The binder covers a patch on an IclR family transcriptional regulator from Pseudomonadota, formed by two helical stretches and the loop that follows the second. Small hydrophobic side chains sit there among several glutamates. The binder is a 113-residue nanobody, numbered sequentially along its chain rather than by an antibody scheme. All structures and binding effects described here are computed, and none has been measured.

Target sequence: MATTVPAAARALAVFEVFAREKRELLKSELARLLDLPESSCSDLLSTLHEIGYVARTAGTKRYYPTSRLTNVAAEIAKHDELYAIGKEAAALLSEKTMESCYFGEIDDYEVRLVAAQEGSHRLRYVALEGDHVAIHATSIGKAILAEMDPQTRYRLLRLKPLRALTSNTIVNPEQLEAEIAKQRETGIFSAVDEGREGLSSFAISGRVGDRLVGLSLTGPSDRLKSHEKEYKEALLEVKEAAFGMDNAPKSKGRPRSPARGPRKNASSHS

Starting nanobody: DVQLVESGGGLVQPGGSLRLSCAASESITSLDYMAWYRQGPGEQRELVAVITGEILTNYADSVKGRFTISRDNAKNMVYLLMSNLRPEDTAVYYCNRGRKGPWGQGTQVTVSS

Here is the predicted structure of the unmutated complex.
């Protein structure tokens, strides 16, 4: 409060004026509405025009905001929404399994953990929000790769060598692609001792809006094996609630029959 | 485990609305996965809507924007508000906790002109 920067406040006020007036405005109209000298308003508008936040129609000499402000605001809003959905999905999965759970998005050649929920088992895996994990050696990475555009996945896996993190890490791109295709049949992806000895994970993927995401649980290999059925069921429940109900029929059959709809027992994933 | 009883179905004209109710015999919490399914004539049962957690809801593409799932944990109730109903929404509607049975008798919704 004590150190307000007037130029910053004025720049934002321009957009508040446009949101209120809902029309193109002359420089003189903007100066009046902002209670500014025309020379100051001219400098302000020239700056906003140069950096691409307003446009000027030459014939009318009127100004209006470009889509740049809208696009920036939309990206900010999508990240906040993504975090809220991801945090609740991870928290619910962790409550059901007591394992540490992570919600992530691809970032270059890795997965960035957007949201994290630490599990309640005393022996547990811990990673932090903002951490990056290997896309090829984690279940969350495999799950994301499975939903990725096939040509993008192909290039990504071959741009640089897949690093061996354990003796179980899959380092051959063709072998990794085959494992992903096999695991796609169930929609649940796993990595057993691949990122670290004794550590295993199960994951799913899907979309929140247009954003490709993954959700995983991670813990000691023996415990995941012992609770495999229970943990996989919890993952499917959260997937259906958070990412989407991808029960679309595989067949393009009769209009009144969703030929490839849900399996017997409706929500059951057998 | 939990007994779930569906109600609120009936006959309605296209474009009409219905509110389905699901009464649970035991407490429902935000951790429970509660869902509505439907089965049309000669069709397989399909997932329609799901609610879990504080903010997680989702819908089948065929009903997005028309159906709203909600719950009242104090009353042990789950609801499905159906708006702008179409003949293809005609089905027996089932409420369930989880993705598998057992299934109750459901409630019939019939949309016909």
């Amino acid at each position: 409060m004590a150190t307000t920067v007037p130029a910053a406040a004025r720049a934002l006020a321009v957009f508040e004026v446009f949101a209120r007036e809902k029309r193109e405005l002359l420089k003189s109209e903007l100066a009046r509405l902002l209670d500014l000298p025309e020379s100051s308003c001219s400098d302000l508008l020239s700056t906003l025009h140069e950096i691409g936040y307003v446009a000027r129609t030459a014939g009318t000499k009127r100004y209006y905001p470009t889509s740049r402000l809208t696009n920036v605001a939309a990206e900010i809003a999508k990240h906040d929404e993504l975090y809220a959905i991801g945090k609740e999905a991870a928290a619910l999965l962790s409550e059901k399994t007591m394992e540490s759970c992570y919600f992530g998005e691809i970032d270059d050649y890795e997965v960035r953990l957007v949201a994290a929920q630490e599990g309640s088992h005393r022996l547990r895996y811990v990673a932090l929000e903002g951490d990056h994990v290997a896309i090829h050696a984690t279940s969350i990475g495999k799950a994301i790769l499975a939903e990725m555009d096939p040509q993008t996945r192909y290039r990504l896996l071959r741009l640089k060598p897949l690093r061996a993190l354990t003796s179980n890490t899959i380092v051959n791109p063709e072998q990794l692609e085959a494992e992903i295709a096999k695991q796609r049949e169930t929609g649940i992806f796993s990595a057993v001792d691949e990122g670290r000895e004794g550590l295993s994970s199960f994951a799913i993927s899907g979309r929140v809006g247009d954003r490709l995401v993954g959700l995983s649980l991670t813990g000691p290999s023996d415990r995941l094996k012992s609770h495999e059925k229970e943990y996989k069921e919890a993952l499917l429940e959260v997937k259906e609630a958070a990412f989407g109900m991808d029960n679309a029929p595989k067949s393009k059959g009769r209009p009144r029959s969703p030929a490839r709809g849900p399996r017997k027992n409706a929500s059951s994933h057998s | 485990d939990v007994q779930l009883v569906e109600s609120g179905g009936g006959l309605v004209q296209p474009g009409g609305s219905l509110r389905l109710s699901c009464a649970a015999s035991e407490s429902i919490t935000s951790l429970d996965y509660m869902a509505w399914y439907r089965q049309g004539p000669g069709e397989q049962r399909e997932l329609v809507a799901v609610i879990t957690g504080e903010i997680l809801t989702n819908y089948a593409d065929s009903v997005k924007g028309r159906f709203t799932i909600s719950r009242d944990n104090a009353k042990n109730m789950v609801y499905l508000l159906m708006s702008n109903l179409r003949p293809e929404d005609t089905a027996v509607y089932y409420c369930n906790r989880g993705r598998k049975g057992p299934w109750g008798q459901g409630t019939q919704v019939t949309v016909s002109s």

In the starting model, the nanobody's CDR2 lies across the target's Ala84, Glu88, Ala89, Leu92, Ala241 and Ala242. CDR1 reaches Glu95, Lys96, Glu237 and Glu240, while CDR3 meets the second helix around Glu233 and Glu240. Each variant is made from the best design so far and compared with it.

## Variant 1: histidine at 33

With histidine in place of Tyr33 in the nanobody's CDR1, predicted affinity stays about the same. Tyrosine rests against the target's Glu237 and hydrogen-bonds to Glu240, and histidine does both, although the pose shifts. A smaller ring with a hydrogen-bond donor seems able to do the same job. The mutation is not kept at this point.

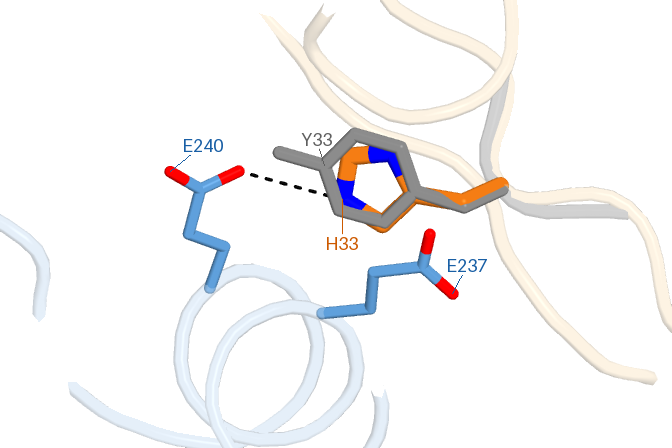
Histidine in place of Tyr33 near Glu237 and Glu240, with the old side chain gray, the new one orange and the target's residues blue. Throughout, dashed lines are the polar contacts of just the one model drawn; the description keeps to bonds found in a majority of the models.

## Variant 2: serine at 52

Serine in place of Thr52 in CDR2 is predicted to be severely damaging. The threonine touches the target's Leu92, whereas the serine variant cannot be placed reliably on the target. Serine keeps the hydroxyl and drops the methyl group, which suggests that nonpolar bulk matters here. Thr52 stays.

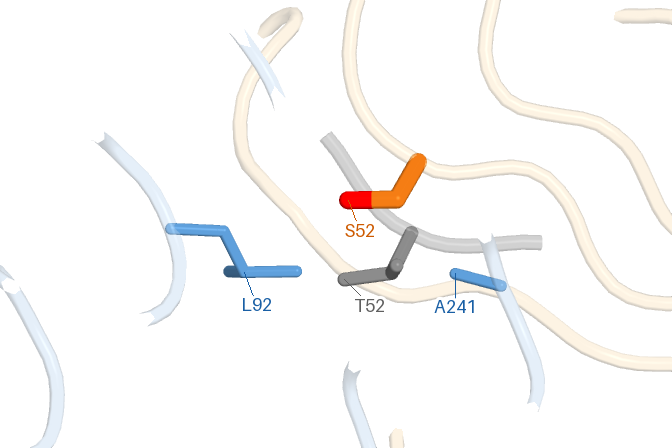
Serine in place of Thr52, beside the target's Leu92 and Ala241.

## Variant 3: leucine at 33, proline at 100

The variant with leucine in place of Tyr33 and proline in place of Lys100 is predicted to bind far more weakly, and its position on the target is uncertain. Leucine cannot make tyrosine's hydrogen bond to the target's Glu240. Lys100, in CDR3, has no consistent target contact, but proline could distort the loop beside the nanobody's Arg99. Either mutation might be responsible, and both are dropped.

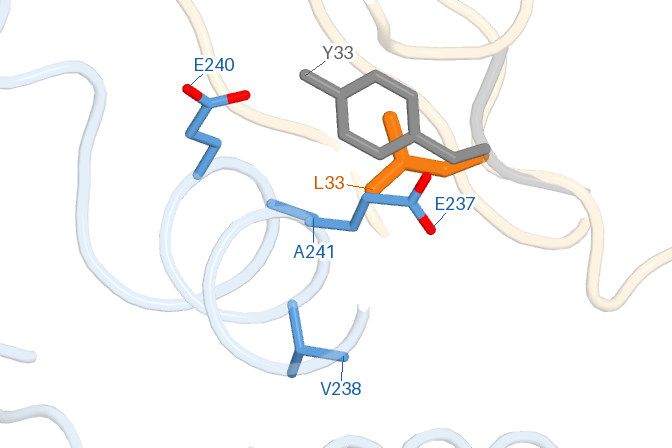
Leucine in place of Tyr33, laid onto the earlier design's pose near the target's Glu237, Val238, Glu240 and Ala241.

## Variant 4: valine at 57, tyrosine at 99

Predicted affinity falls steeply with valine in place of Thr57 and tyrosine in place of Arg99. Thr57 only grazes the target's Ala241. Arg99 forms salt bridges with Glu233 and Glu240 and lies along Leu236 and Glu237, and a neutral tyrosine cannot reproduce that charge pairing. This is a plausible cause, but the mutations come together and yield no dependable model of the complex. Neither is kept.

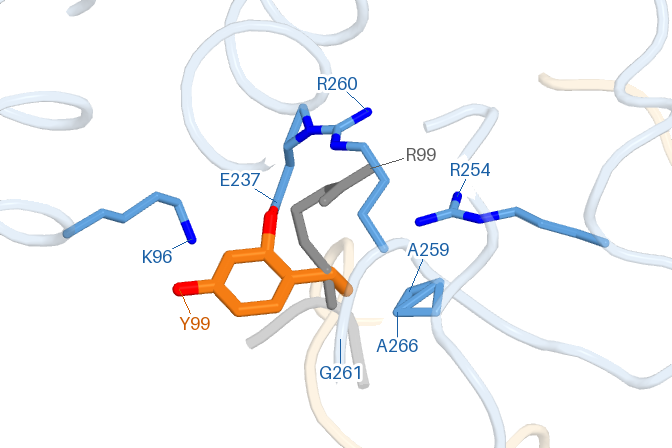
Tyrosine in place of Arg99, drawn with target residues including Lys96, Glu237, Arg254 and Arg260.

## Variant 5: isoleucine at 50, leucine at 53

Putting isoleucine in place of Val50 and leucine in place of Gly53 is predicted to be very damaging. Val50 sits against the target's Ala241 and Met245, while Gly53 just brushes Glu88 and Leu92. Both mutations add bulk to CDR2, so crowding is possible, as is backbone strain from losing glycine. With no trustworthy pose, the cause remains open, and the starting design stands.

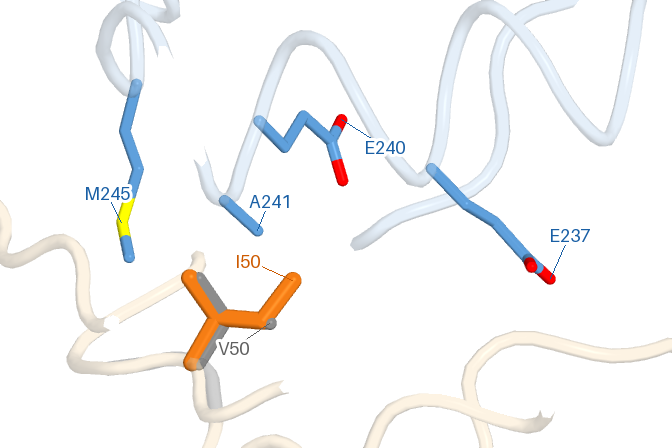
Isoleucine in place of Val50, laid onto the earlier design's pose near the target's Glu237, Glu240, Ala241 and Met245.

## Variant 6: arginine at 33

With arginine in place of Tyr33, the nanobody is predicted to bind more weakly. Arginine keeps the contact with the target's Glu237 and turns the hydrogen bond to Glu240 into a salt bridge. However, the pose shifts. The nanobody's Val50 now touches Glu240, but its Arg99 loses the salt bridge to Glu233 and the contacts with Leu236 and Glu237. The two arginines may be competing for one acidic patch, so that the new charge pair costs more than it adds. Tyr33 is retained.

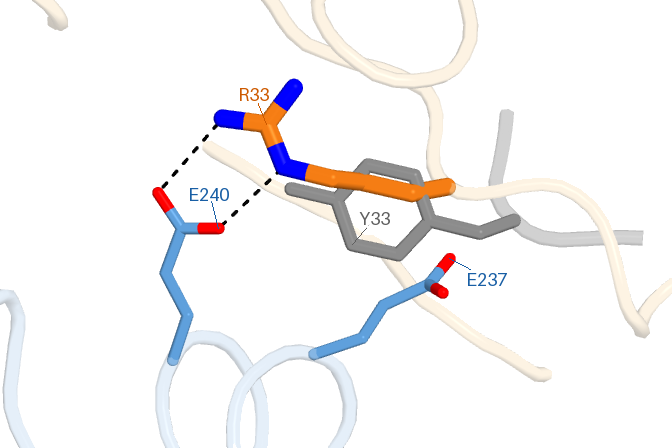
Arginine in place of Tyr33, with the target's Glu237 and Glu240.

## Variant 7: aspartate at 99

Aspartate in place of Arg99 makes predicted affinity fall sharply, and no convincing binding mode emerges. A short, negative side chain replaces the long, positive one that pairs with the target's Glu233 and Glu240, probably turning attraction into repulsion. This single mutation shows that the prediction is sensitive to position 99 on its own. Arg99 stays.

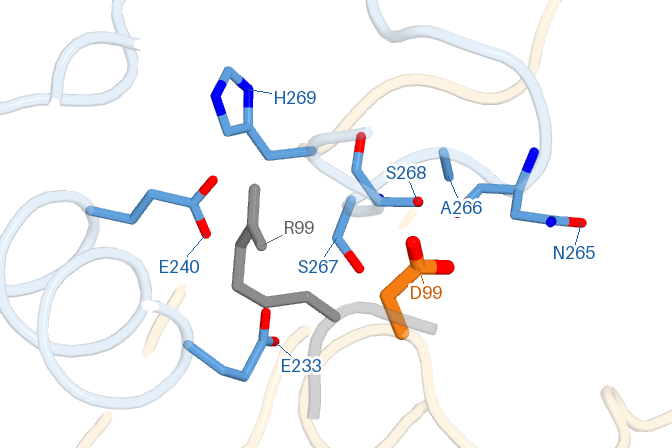
Aspartate in place of Arg99, laid onto the earlier design's pose, with target residues including Glu233 and Glu240.

## Variant 8: arginine at 30, histidine at 33

The variant with arginine in place of Ser30 and histidine in place of Tyr33 is predicted to bind more tightly. Ser30 makes only glancing contact with the target's Leu92, whereas arginine reaches Glu95 and forms a salt bridge. His33 preserves the contact with Glu237 and the hydrogen bond to Glu240.

Because histidine alone makes little difference in variant 1, the gain probably comes from Arg30. Unlike arginine at 33, it pairs with a glutamate away from those that Arg99 uses. Both mutations carry forward into the best design so far.

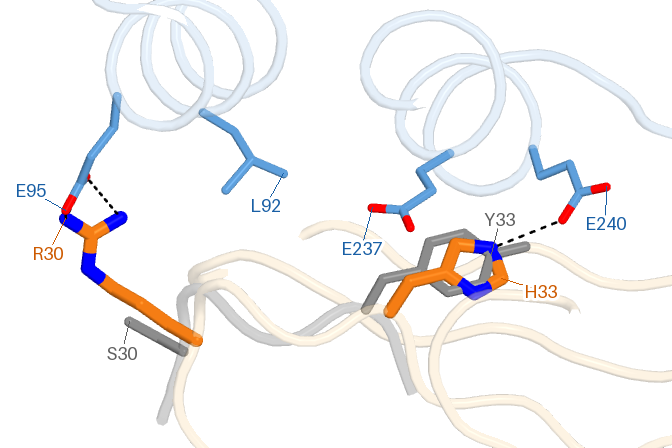
Arginine in place of Ser30 and histidine in place of Tyr33, with the target's Leu92, Glu95, Glu237 and Glu240.

## Variant 9: phenylalanine at 33, serine at 53

Phenylalanine in place of His33, together with serine in place of Gly53, is predicted to be highly damaging. Phenylalanine offers a ring for the target's Glu237 but no donor for Glu240. Serine adds a side chain where glycine passes close to Glu88 and Leu92. The complex is too uncertain to show new contacts, and the two effects cannot be separated. Both mutations are discarded.

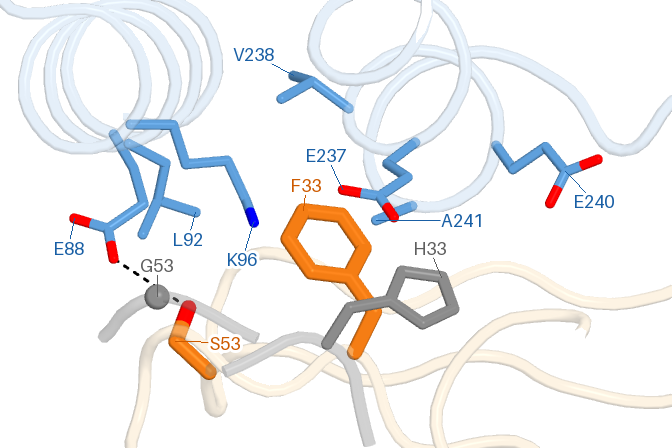
Phenylalanine in place of His33 and serine in place of Gly53, with target residues including Glu88, Leu92, Glu237 and Glu240.

## Variant 10: arginine at 57

Predicted affinity rises with arginine in place of Thr57 in CDR2. Its own contacts do not explain this, since both residues merely skim the target's Ala241. Nearby, the nanobody's Leu56 gains a backbone hydrogen bond to Glu88 and a contact with Leu92, while Thr52 eases away from Leu92. The loop may be seating better, or extra positive charge may suit this acidic surface. Arg57 joins the best design so far.

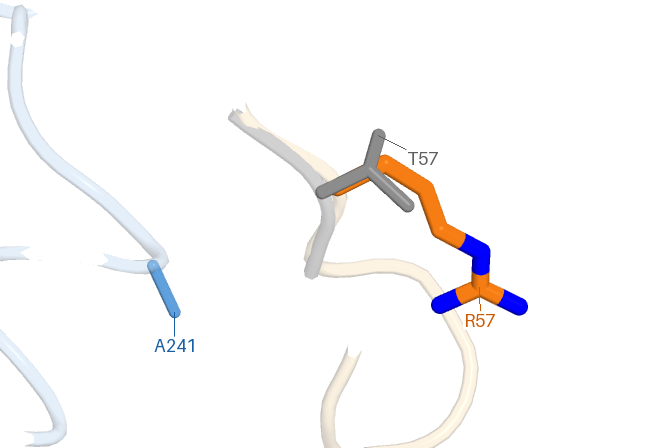
Arginine in place of Thr57, next to the target's Ala241.

## Variant 11: leucine at 52

Leucine in place of Thr52 is predicted to be advantageous. By now the threonine is only loosely in touch with the target's Leu92 and Ala241. Leucine nestles against both and also reaches Val238, bridging the two helices. Together with the serine result, this suggests that the position rewards nonpolar bulk and does not need a hydroxyl. Leu52 is carried forward.

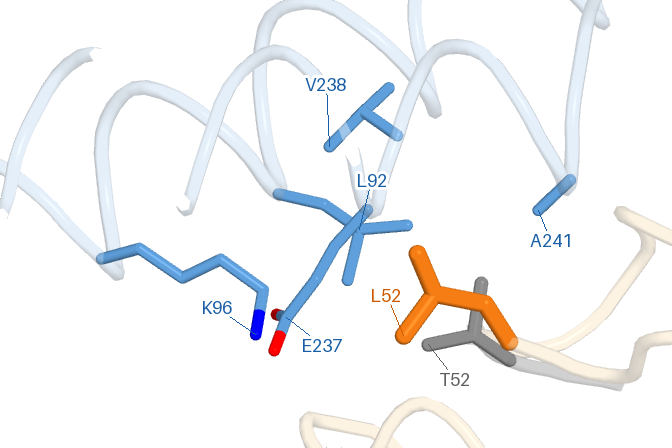
Leucine in place of Thr52, among the target's Leu92, Lys96, Glu237, Val238 and Ala241.

## Variant 12: serine at 53 and 58

With serine in place of both Gly53 and Asn58, the nanobody is predicted to bind much more weakly. Asn58 hydrogen-bonds to the backbone of the target's Glu240 and Phe243 and touches Ala241 and Met245. The shorter Ser58 keeps only the Glu240 bond and lies against Gly244 instead.

Ser53 gains a hydrogen bond to Glu88, and Arg57 gains a backbone one to Ala241. But the pose shifts, the nanobody's Glu54 and Ile55 lose their backbone hydrogen bonds to Glu88, and its Leu56 leaves Ile85. The new bonds apparently do not make up for unseating CDR2. Neither serine can be blamed alone, and neither is kept.

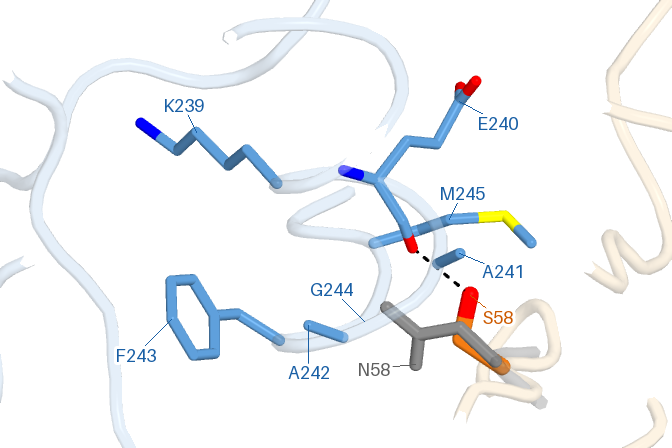
Serine in place of Asn58, beside the target's stretch from Lys239 to Met245.

## Variant 13: glutamine at 59

A large fall in predicted affinity follows from glutamine in place of Tyr59 in CDR2. The tyrosine has only marginal contact with the target's Met245, and the variant has no well-defined placement, so the contacts do not account for the loss. The ring may help support the nanobody's own structure. Tyr59 stays.

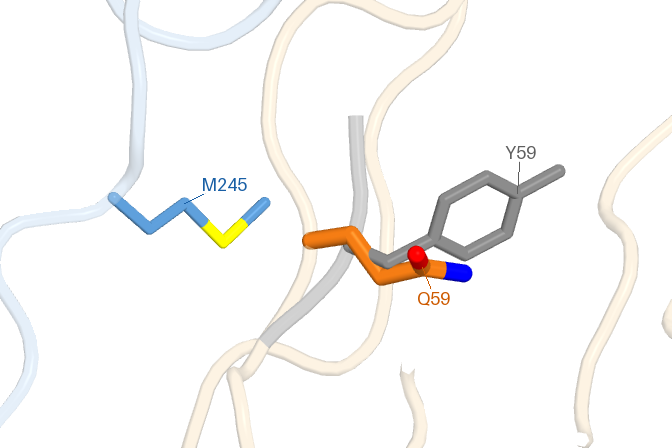
Glutamine in place of Tyr59, laid onto the earlier design's pose near the target's Met245.

## Variant 14: isoleucine at 56

Isoleucine in place of Leu56 in CDR2 is predicted to be strongly damaging. Leucine fits among the target's Ile85, Glu88, Ala89, Leu92, Ala241 and Ala242. Isoleucine keeps most of these contacts and the backbone hydrogen bond to Glu88, but loses Ile85 and Leu92. The nanobody's Val50 also loses contact with Glu240, and its Asn58 gives up both Ala241 and the hydrogen bond to the Glu240 backbone. Branching closer to the backbone seems to fit this site poorly, even at the same size. Leu56 is retained.

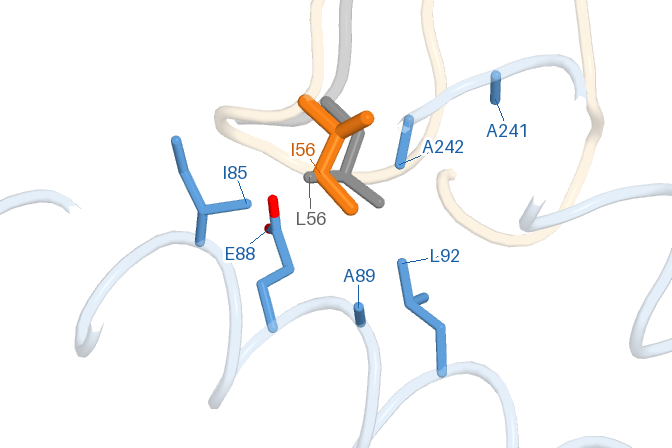
Isoleucine in place of Leu56, among the target's Ile85, Glu88, Ala89, Leu92, Ala241 and Ala242.

## The resulting design

The best design overall is variant 11, which carries Arg30, His33, Leu52 and Arg57. It is predicted to bind far more tightly than the starting nanobody, and its interface is modelled with confidence.

Final sequence: DVQLVESGGGLVQPGGSLRLSCAASESITRLDHMAWYRQGPGEQRELVAVILGEILRNYADSVKGRFTISRDNAKNMVYLLMSNLRPEDTAVYYCNRGRKGPWGQGTQVTVSS

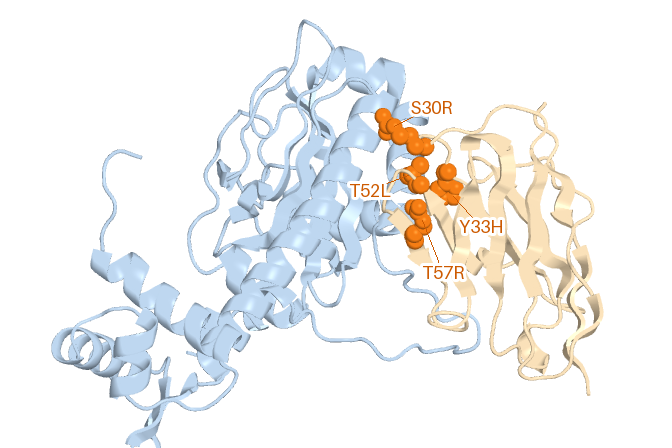
The whole final complex, with the target pale blue, the nanobody pale orange and the side chains that differ from the start shown as orange spheres.

## What this target wants

The predictions favor a closely fitted hydrophobic CDR2 across the two helices. On the binder, that means leucine at 52 against the target's Leu92, Val238 and Ala241, with leucine rather than isoleucine at 56. The backbone of binder residues 54 to 56 bonds to the target's Glu88, while Leu47, Val50 and Asn58 hold the side toward Glu240 and Met245.

Around this core, they favor well-spaced positive charges on the binder: Arg30 for the target's Glu95, and Arg99 for Glu233 and Glu240. Arginine is also favored at 57, without a salt bridge to explain it. Position 33 does best with a hydrogen-bonding ring, either histidine or tyrosine.

They argue against a smaller polar residue at 52, an acid at 99, a second arginine at 33 and glutamine at 59. Keeping Gly53 is also prudent, since every variant that replaces it is predicted to bind far more weakly, though each carries another mutation too.